Engineer: What surface does this antibody Fv cover?

Analyst: A mostly helical face of a Complex 1 LYR protein domain-containing protein from Bacillariophyta, mixing hydrophobic and charged side chains. All structures and binding changes here are computed, not measured.

Engineer: The target sequence is: MVVPATRAKALSLYRQLLRGAEKMPTPNRRKFVVKKTRTEFRSNKSLTDPDEIQFCIRLADTNLDTVMIQAEHLTRLMKDPTYHADI

The starting binder is: VH: EVQLVESGGGLVKPGGSLRLSCAASGFTFSYQFMHWVRQTPEKRLEWVATIYSSGSKTYFPDSVKGRFTISRDNAKNSLYLQMNSLRAEDTAVYYCARDTLEISGFIYNIMDVWGQGTTVTVSS VL: DIVMTQTPLSLSVTPGQPASISCKSSQRLYNLFSGTALNWYLQKPGQSPQLLIYYVSNRASGVPDRFSGSGSGTDFTLKISRVEAEDVGVYYCMQTLQFPYTFGGGTKVEIK

In silico complex, binder last:
Amino acid sequence: MVVPATRAKALSLYRQLLRGAEKMPTPNRRKFVVKKTRTEFRSNKSLTDPDEIQFCIRLADTNLDTVMIQAEHLTRLMKDPTYHADI
Amino acid sequence: EVQLVESGGGLVKPGGSLRLSCAASGFTFSYQFMHWVRQTPEKRLEWVATIYSSGSKTYFPDSVKGRFTISRDNAKNSLYLQMNSLRAEDTAVYYCARDTLEISGFIYNIMDVWGQGTTVTVSS
Amino acid sequence: DIVMTQTPLSLSVTPGQPASISCKSSQRLYNLFSGTALNWYLQKPGQSPQLLIYYVSNRASGVPDRFSGSGSGTDFTLKISRVEAEDVGVYYCMQTLQFPYTFGGGTKVEIK
Repeated sequence: MVVPATRAKALSLYRQLLRGAEKMPTPNRRKFVVKKTRTEFRSNKSLTDPDEIQFCIRLADTNLDTVMIQAEHLTRLMKDPTYHADI
Repeated sequence: EVQLVESGGGLVKPGGSLRLSCAASGFTFSYQFMHWVRQTPEKRLEWVATIYSSGSKTYFPDSVKGRFTISRDNAKNSLYLQMNSLRAEDTAVYYCARDTLEISGFIYNIMDVWGQGTTVTVSS
Repeated sequence: DIVMTQTPLSLSVTPGQPASISCKSSQRLYNLFSGTALNWYLQKPGQSPQLLIYYVSNRASGVPDRFSGSGSGTDFTLKISRVEAEDVGVYYCMQTLQFPYTFGGGTKVEIK
């Protein structure tokens, strides 16, 4: 069962993930994050188990943090000519 | 060669404080997320802290949150763990470890290199 | 928190024979972006832990091919096809899906 506050949290995380994807420094990474985010939220719309819903919300929150930090981190690293040569 | 060397362990009384250091070499320290992991006398491993490459975010389990602080000095290639209000259950070997966010590929979190450890004993 | 349960707690193996270690997680470890965040470490006597297998089945650099990992969902296995004397130590599984990162309790592998 999806509670209204839980649904609002999920939609907020979905929007934030899509905005975070736009901060990725390459088109391939942006498209990857958008595709995965949409797939994850479509798969989760029908969840009814409260524990499973909370796990997915926690996971989306963790993924958002990772996407936002990695977008910033990779953008900084791609400006360093010595780093790019080693990746 | 990639190396992590911990120091600063010792014997301390309950309620005391101790600061651990980890010296990094052989890689670009400022690009890597870093962790502290401890190993209890019973040989159980427990993650105790993470710090992002810039120092902008830190994470802790509930067992040490509010008592431990993780920090880094990227100019000195050094990682620190400040441990306050120490308890007997904090007795452990403390390892620093680097995260492999630098490996090609998307969003991996792997502790690929660990130091030799430094021993902290909290005892009356 | 994701609880990681390893079995057996210890394992005595005749040299050259296979060994198998189980790790079960209290929740699935799948991350849509990077896959299944289950890693294996070996701590040899007197040494720090070393990465053995990352993300279920990928061997770390320098790890012999007699080590293999498998599993999905919440059930994971580390296999050693032929145990050698240098394989003695404590094996740990670890999840890095979400904080707090958590380890299994360890499996001690000994030679008979």

Analyst: Numbering is sequential along each chain, and binder residues are marked heavy or light.

Engineer: Is binding gained or reduced with light Arg28 to Phe and light Phe33 to Thr?

Analyst: Greatly reduced, in the prediction. Light Arg28 originally pairs with target Glu52 and rests on target Phe55, while light Phe33 lies against target Phe32, Val33, Lys36 and Asn63. Losing either charge or ring could hurt, but the variant has no reliable placement to inspect.

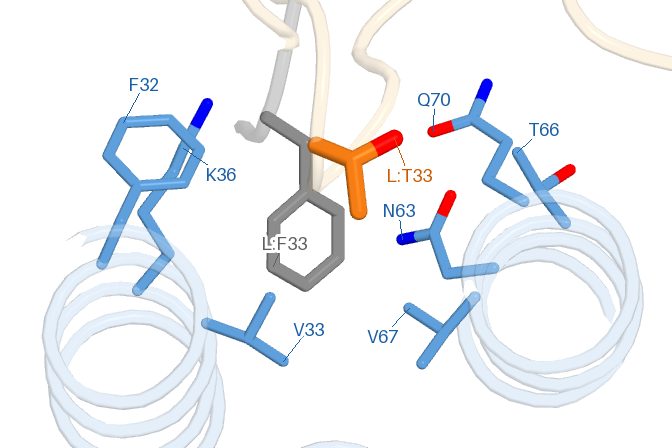
Light Phe33 to Thr, with the old side chain gray, the new one orange, and target residues including Phe32, Val33 and Lys36 blue. Each close-up shows one of several predicted models, with close polar atoms joined by dashes; the description keeps to bonds found in a majority of the models.

Engineer: Any binding penalty from light Leu32 to Asp and light Gln98 to Pro?

Analyst: None predicted, and no bonus either. Light Leu32's packing against target Lys36 and Glu40 goes, as does light Gln98's hydrogen bond to target Arg58. The binder shifts, and heavy Tyr108 reaches target Gln70 and His73, perhaps compensating. Neither substitution is kept.

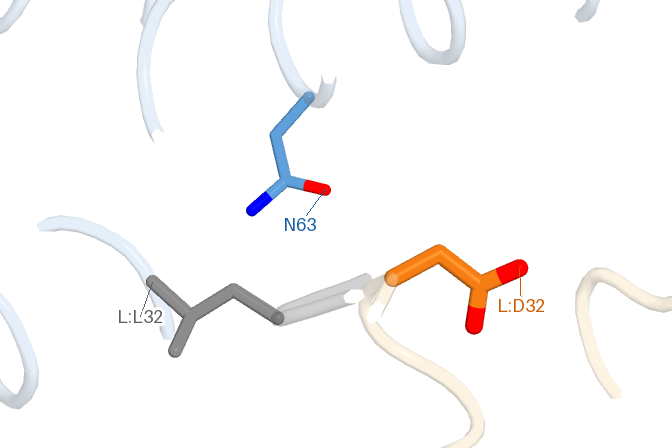
Light Leu32 to Asp near target Asn63, with the old binder laid onto the new pose.

Engineer: Would heavy Gly105 to Ser and light Arg28 to Ser be worth keeping?

Analyst: Not especially; predicted binding barely changes. Either residue at heavy 105 only grazes target Arg29. In a shifted pose, light Ser28 still meets target Phe55, and the lost salt bridge to target Glu52 seems dispensable here.

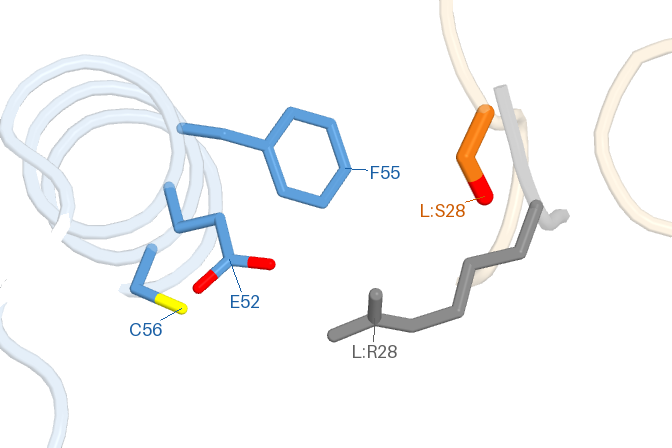
Light Arg28 to Ser beside target Glu52, Phe55 and Cys56.

Engineer: Choose one label for heavy Tyr52 to Glu with heavy Ile107 to Leu: beneficial, detrimental, or neutral.

Analyst: Neutral, as modelled. Heavy 52 trades contacts with target Asp65 and Ile69 for a salt bridge to target Arg76, possibly offset by repulsion from target Glu72. Heavy Leu107 loses target Thr66 and only brushes target Gln70. The start remains the best design so far.

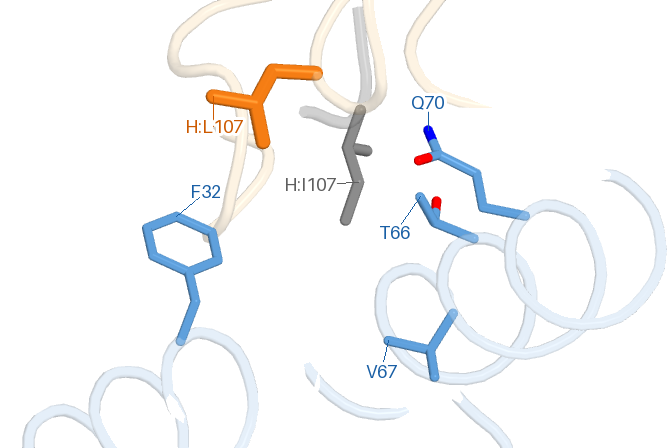
Heavy Ile107 to Leu near target Thr66 and Gln70.

Engineer: True or false: heavy Tyr59 to Leu with heavy Ser104 to Asp would cost some binding.

Analyst: True, predicted binding falls. Leucine cannot replace heavy Tyr59's hydrogen bond to target Asp65, while heavy Ser104 has no stable contact to lose. The new pose is uncertain, so the cause stays open.

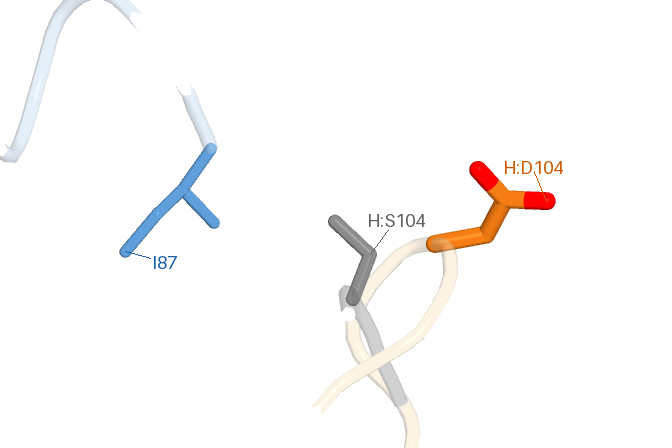
Heavy Ser104 to Asp near target Ile87, with the variant laid onto the earlier pose.

Engineer: Is binding gained or reduced with heavy Ser30 to Arg and heavy Tyr52 to Phe?

Analyst: Reduced, by the prediction. Heavy Ser30 skims target Arg76, so arginine might be repelled, and phenylalanine lacks the hydroxyl for heavy Tyr52's bond to target Asp65. Without a dependable pose, both explanations are tentative.

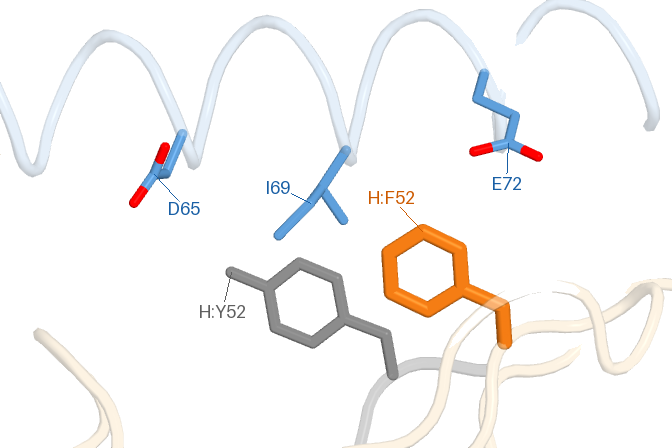
Heavy Tyr52 to Phe beside target Asp65, Ile69 and Glu72.

Engineer: Any penalty from heavy Phe106 to Pro and heavy Ile107 to Tyr?

Analyst: Yes, a predicted penalty. Heavy Phe106 nestles among target Met24, Arg29, Phe32 and Val33, and heavy Ile107 meets target Thr66 and Gln70. Proline removes an aromatic ring and constrains the loop, while tyrosine adds bulk. Either might spoil the fit, though the new arrangement is unresolved.

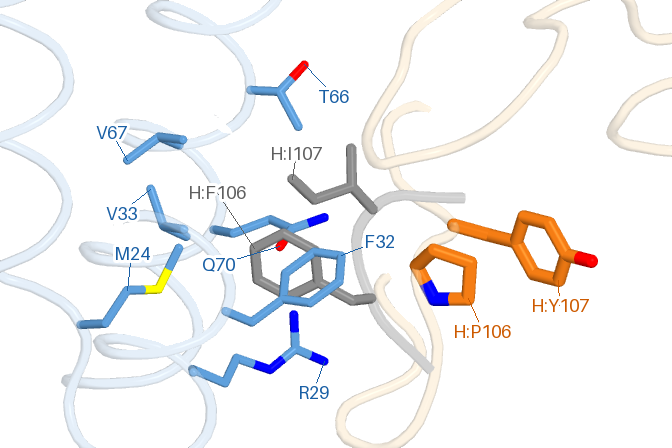
Heavy Phe106 to Pro and heavy Ile107 to Tyr near target Met24, Phe32, Thr66 and Gln70.

Engineer: Would heavy Phe33 to His and light Gln98 to Ala be worth keeping?

Analyst: Yes, predicted binding improves, making this the best design so far. Heavy His33 keeps target His73 but leaves target Ile69, and light Ala98 gives up the bond to target Arg58. Meanwhile heavy Ile103, Phe106 and Tyr108 gain target Leu74, Thr66 and Gln70 respectively, as heavy Ile107 lets go. That repacking may explain the gain, but neither substitution can be credited alone.

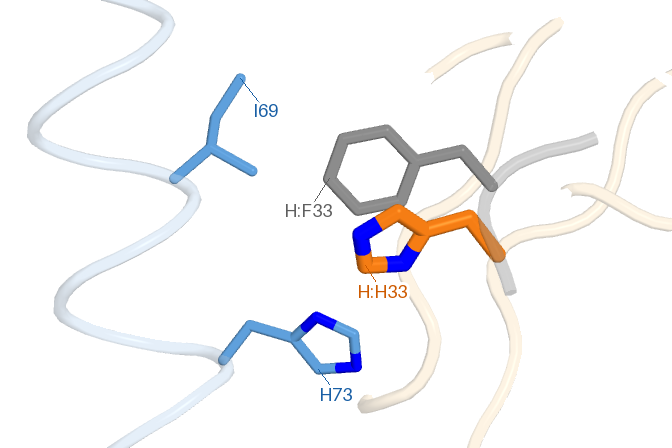
Heavy Phe33 to His beside target Ile69 and His73.

Engineer: Is heavy Tyr52 to Leu with heavy Asn109 to Tyr beneficial, detrimental, or neutral?

Analyst: Beneficial, as computed, and both carry forward. Heavy Leu52 preserves packing against target Ile69, which heavy 109, previously without a stable contact, now brushes. Heavy Tyr59 also settles against target Asp65 and Ile69. Better cover of that hydrophobic isoleucine may be the advantage.

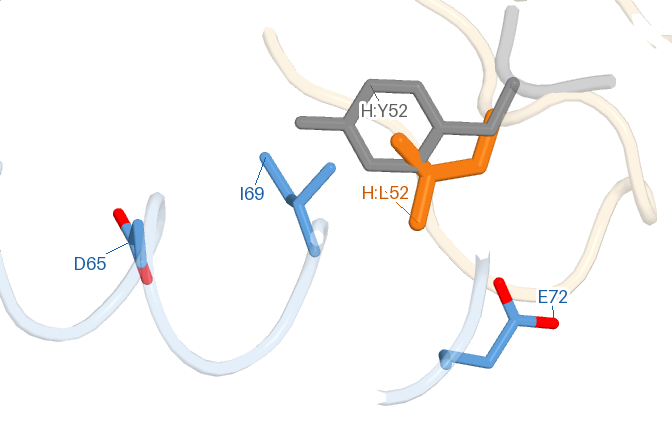
Heavy Tyr52 to Leu beside target Asp65, Ile69 and Glu72.

Engineer: True or false: heavy Ser54 to Arg with heavy Tyr109 to Phe would cost some binding.

Analyst: True, a loss is predicted. Heavy 54 exchanges its hydrogen bond to target Glu72 for a salt bridge, but puts positive charge beside target Arg76. Heavy Phe109 sits more fully against target Ile69. Repulsion or the missing tyrosine hydroxyl may outweigh those gains.

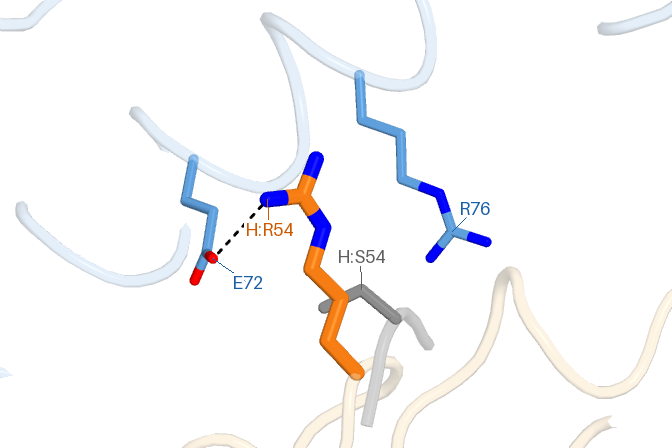
Heavy Ser54 to Arg beside target Glu72 and Arg76.

Engineer: Is binding gained or reduced with light Ala37 to Val and light Ala98 to Gln?

Analyst: Gained, in the model, and this becomes the best design so far. Where light Ala98 only grazes target Thr62, the restored glutamine lies against target Arg58 and hydrogen-bonds to it. That plausibly helps. Light 37 makes no lasting target contact either way, though valine could act indirectly.

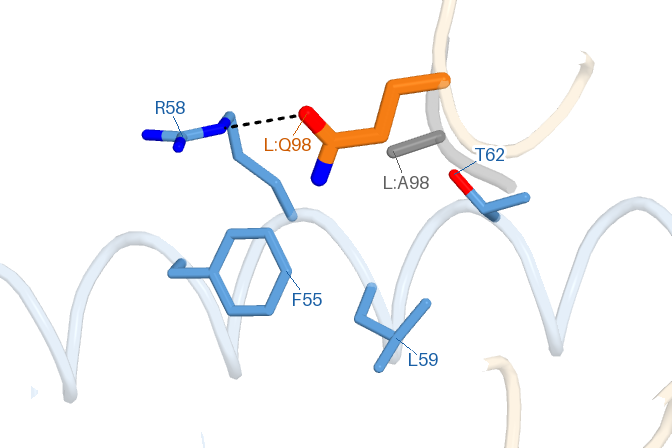
Light Ala98 to Gln near target Arg58 and Thr62.

Engineer: Any penalty from heavy Tyr108 to Arg and light Phe33 to Arg?

Analyst: Yes, a large predicted penalty. Heavy Tyr108 covers target Ile69 and Gln70, and light Phe33 sits among target Leu17, Phe32, Val33, Lys36, Asn63 and Val67. No trustworthy pose emerges, but burying charges against so much nonpolar surface is probably costly.

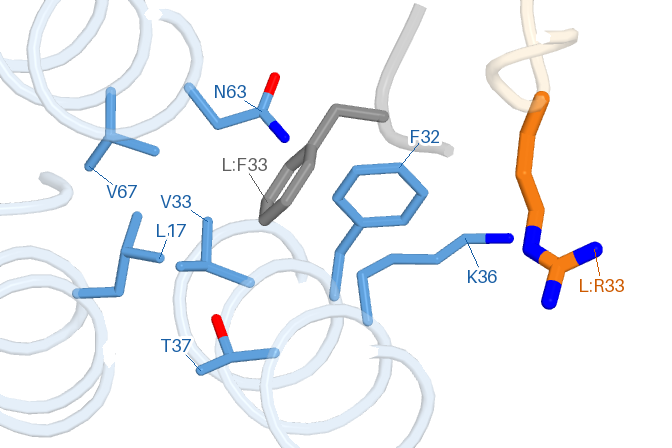
Light Phe33 to Arg near target Leu17, Phe32, Lys36 and Val67, with the variant laid onto the earlier pose.

Engineer: Would heavy Leu52 to Phe and heavy Phe106 to Gly be worth keeping?

Analyst: No, predicted binding declines sharply. Heavy 52 still meets target Ile69. Heavy Phe106, however, contacts target Met24, Phe32, Thr66, Val67 and Gln70, whereas glycine merely skims target Arg29 and Gln70. The missing ring is the likelier cause, although heavy Tyr31 and Tyr59 also lose contacts.

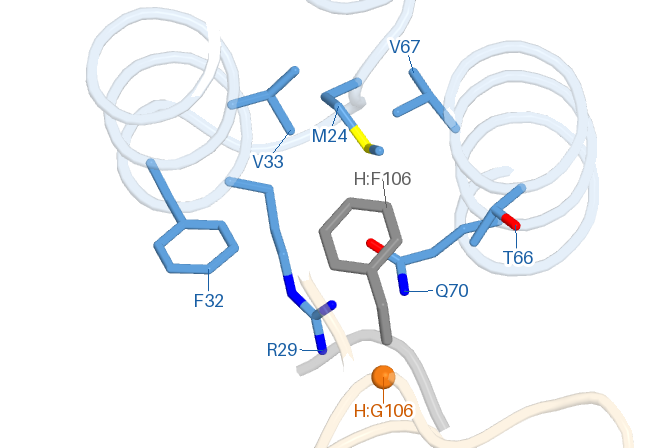
Heavy Phe106 to Gly near target Met24, Phe32, Val67 and Gln70.

Engineer: Choose a label for heavy Ile103 to Asp with light Leu32 to Asp: beneficial, detrimental, or neutral.

Analyst: Strongly detrimental, as modelled. Heavy Ile103 rests against target Leu74 and Tyr83, and light Leu32 against target Lys36 and Glu40. The variant cannot be placed reliably. Since light Asp32 is tolerated in an earlier variant, suspicion falls on charge at heavy 103's hydrophobic site.

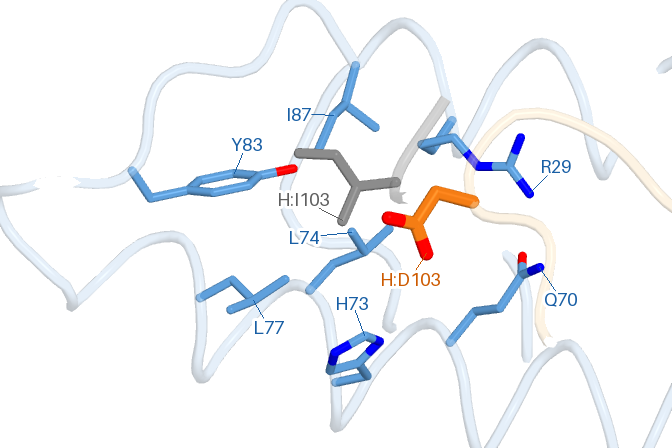
Heavy Ile103 to Asp near target Arg29, Leu74 and Tyr83.

Engineer: True or false: heavy Ser104 to Gly with light Arg28 to Ser would cost some binding.

Analyst: True, computed binding drops. Light Ser28 loses the bridge to target Glu52 and most contact with target Phe55. Heavy 104 still grazes target Arg29, but heavy Ile103 leaves target Tyr83 and heavy Gly105 loses its backbone bond to target Gln70. Given the earlier neutral variant with light Ser28, a loop loosened by glycine may contribute.

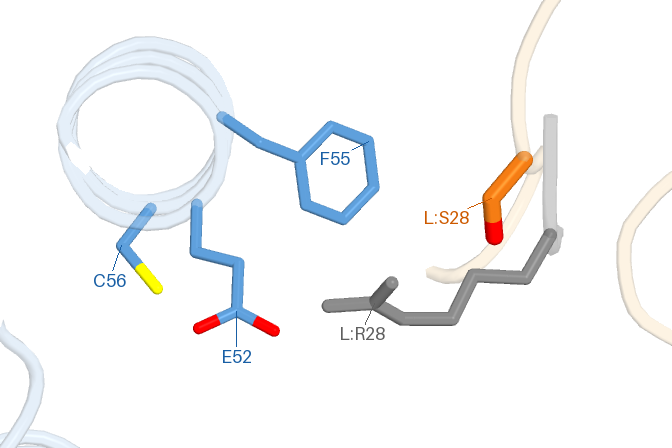
Light Arg28 to Ser beside target Glu52, Phe55 and Cys56.

Engineer: Which design is best overall?

Analyst: The one combining heavy Phe33 to His, heavy Tyr52 to Leu, heavy Asn109 to Tyr and light Ala37 to Val, with light Gln98 restored. Its predicted binding is far better than the start's, with moderate confidence in the interface. Its sequence is: VH: EVQLVESGGGLVKPGGSLRLSCAASGFTFSYQHMHWVRQTPEKRLEWVATILSSGSKTYFPDSVKGRFTISRDNAKNSLYLQMNSLRAEDTAVYYCARDTLEISGFIYYIMDVWGQGTTVTVSS VL: DIVMTQTPLSLSVTPGQPASISCKSSQRLYNLFSGTVLNWYLQKPGQSPQLLIYYVSNRASGVPDRFSGSGSGTDFTLKISRVEAEDVGVYYCMQTLQFPYTFGGGTKVEIK

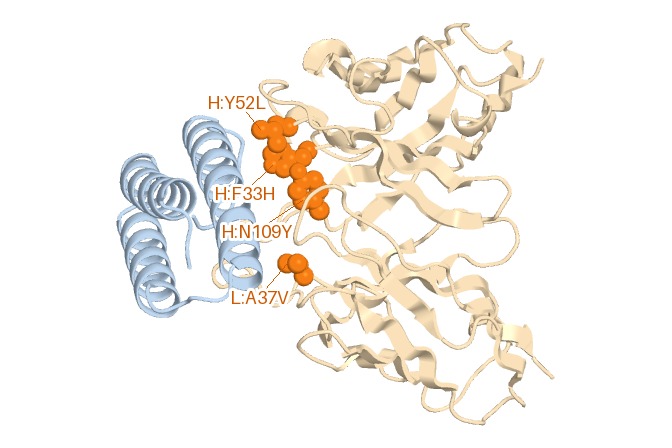
The final complex, with the target pale blue, the binder pale orange, and side chains differing from the start as orange spheres.

Engineer: What does this target want from a binder?

Analyst: The predictions favor aromatic rings at heavy 106 and light 33 around target Phe32 and Val67, a hydrophobic heavy 103 against target Leu74 and Tyr83, and heavy Leu52 and Tyr108 over target Ile69. Around these, they favor polar partners: heavy Tyr31 for target Asp80 and Thr82, heavy Ser54 for target Glu72, heavy Lys57 and Tyr59 for target Asp65, light Arg28 for target Glu52, and light Gln98 for target Arg58. The substitutions come in pairs, so individual preferences are inferences. Still, the predictions argue against removing the central rings, putting charge into hydrophobic contacts, or placing arginine beside target Arg76.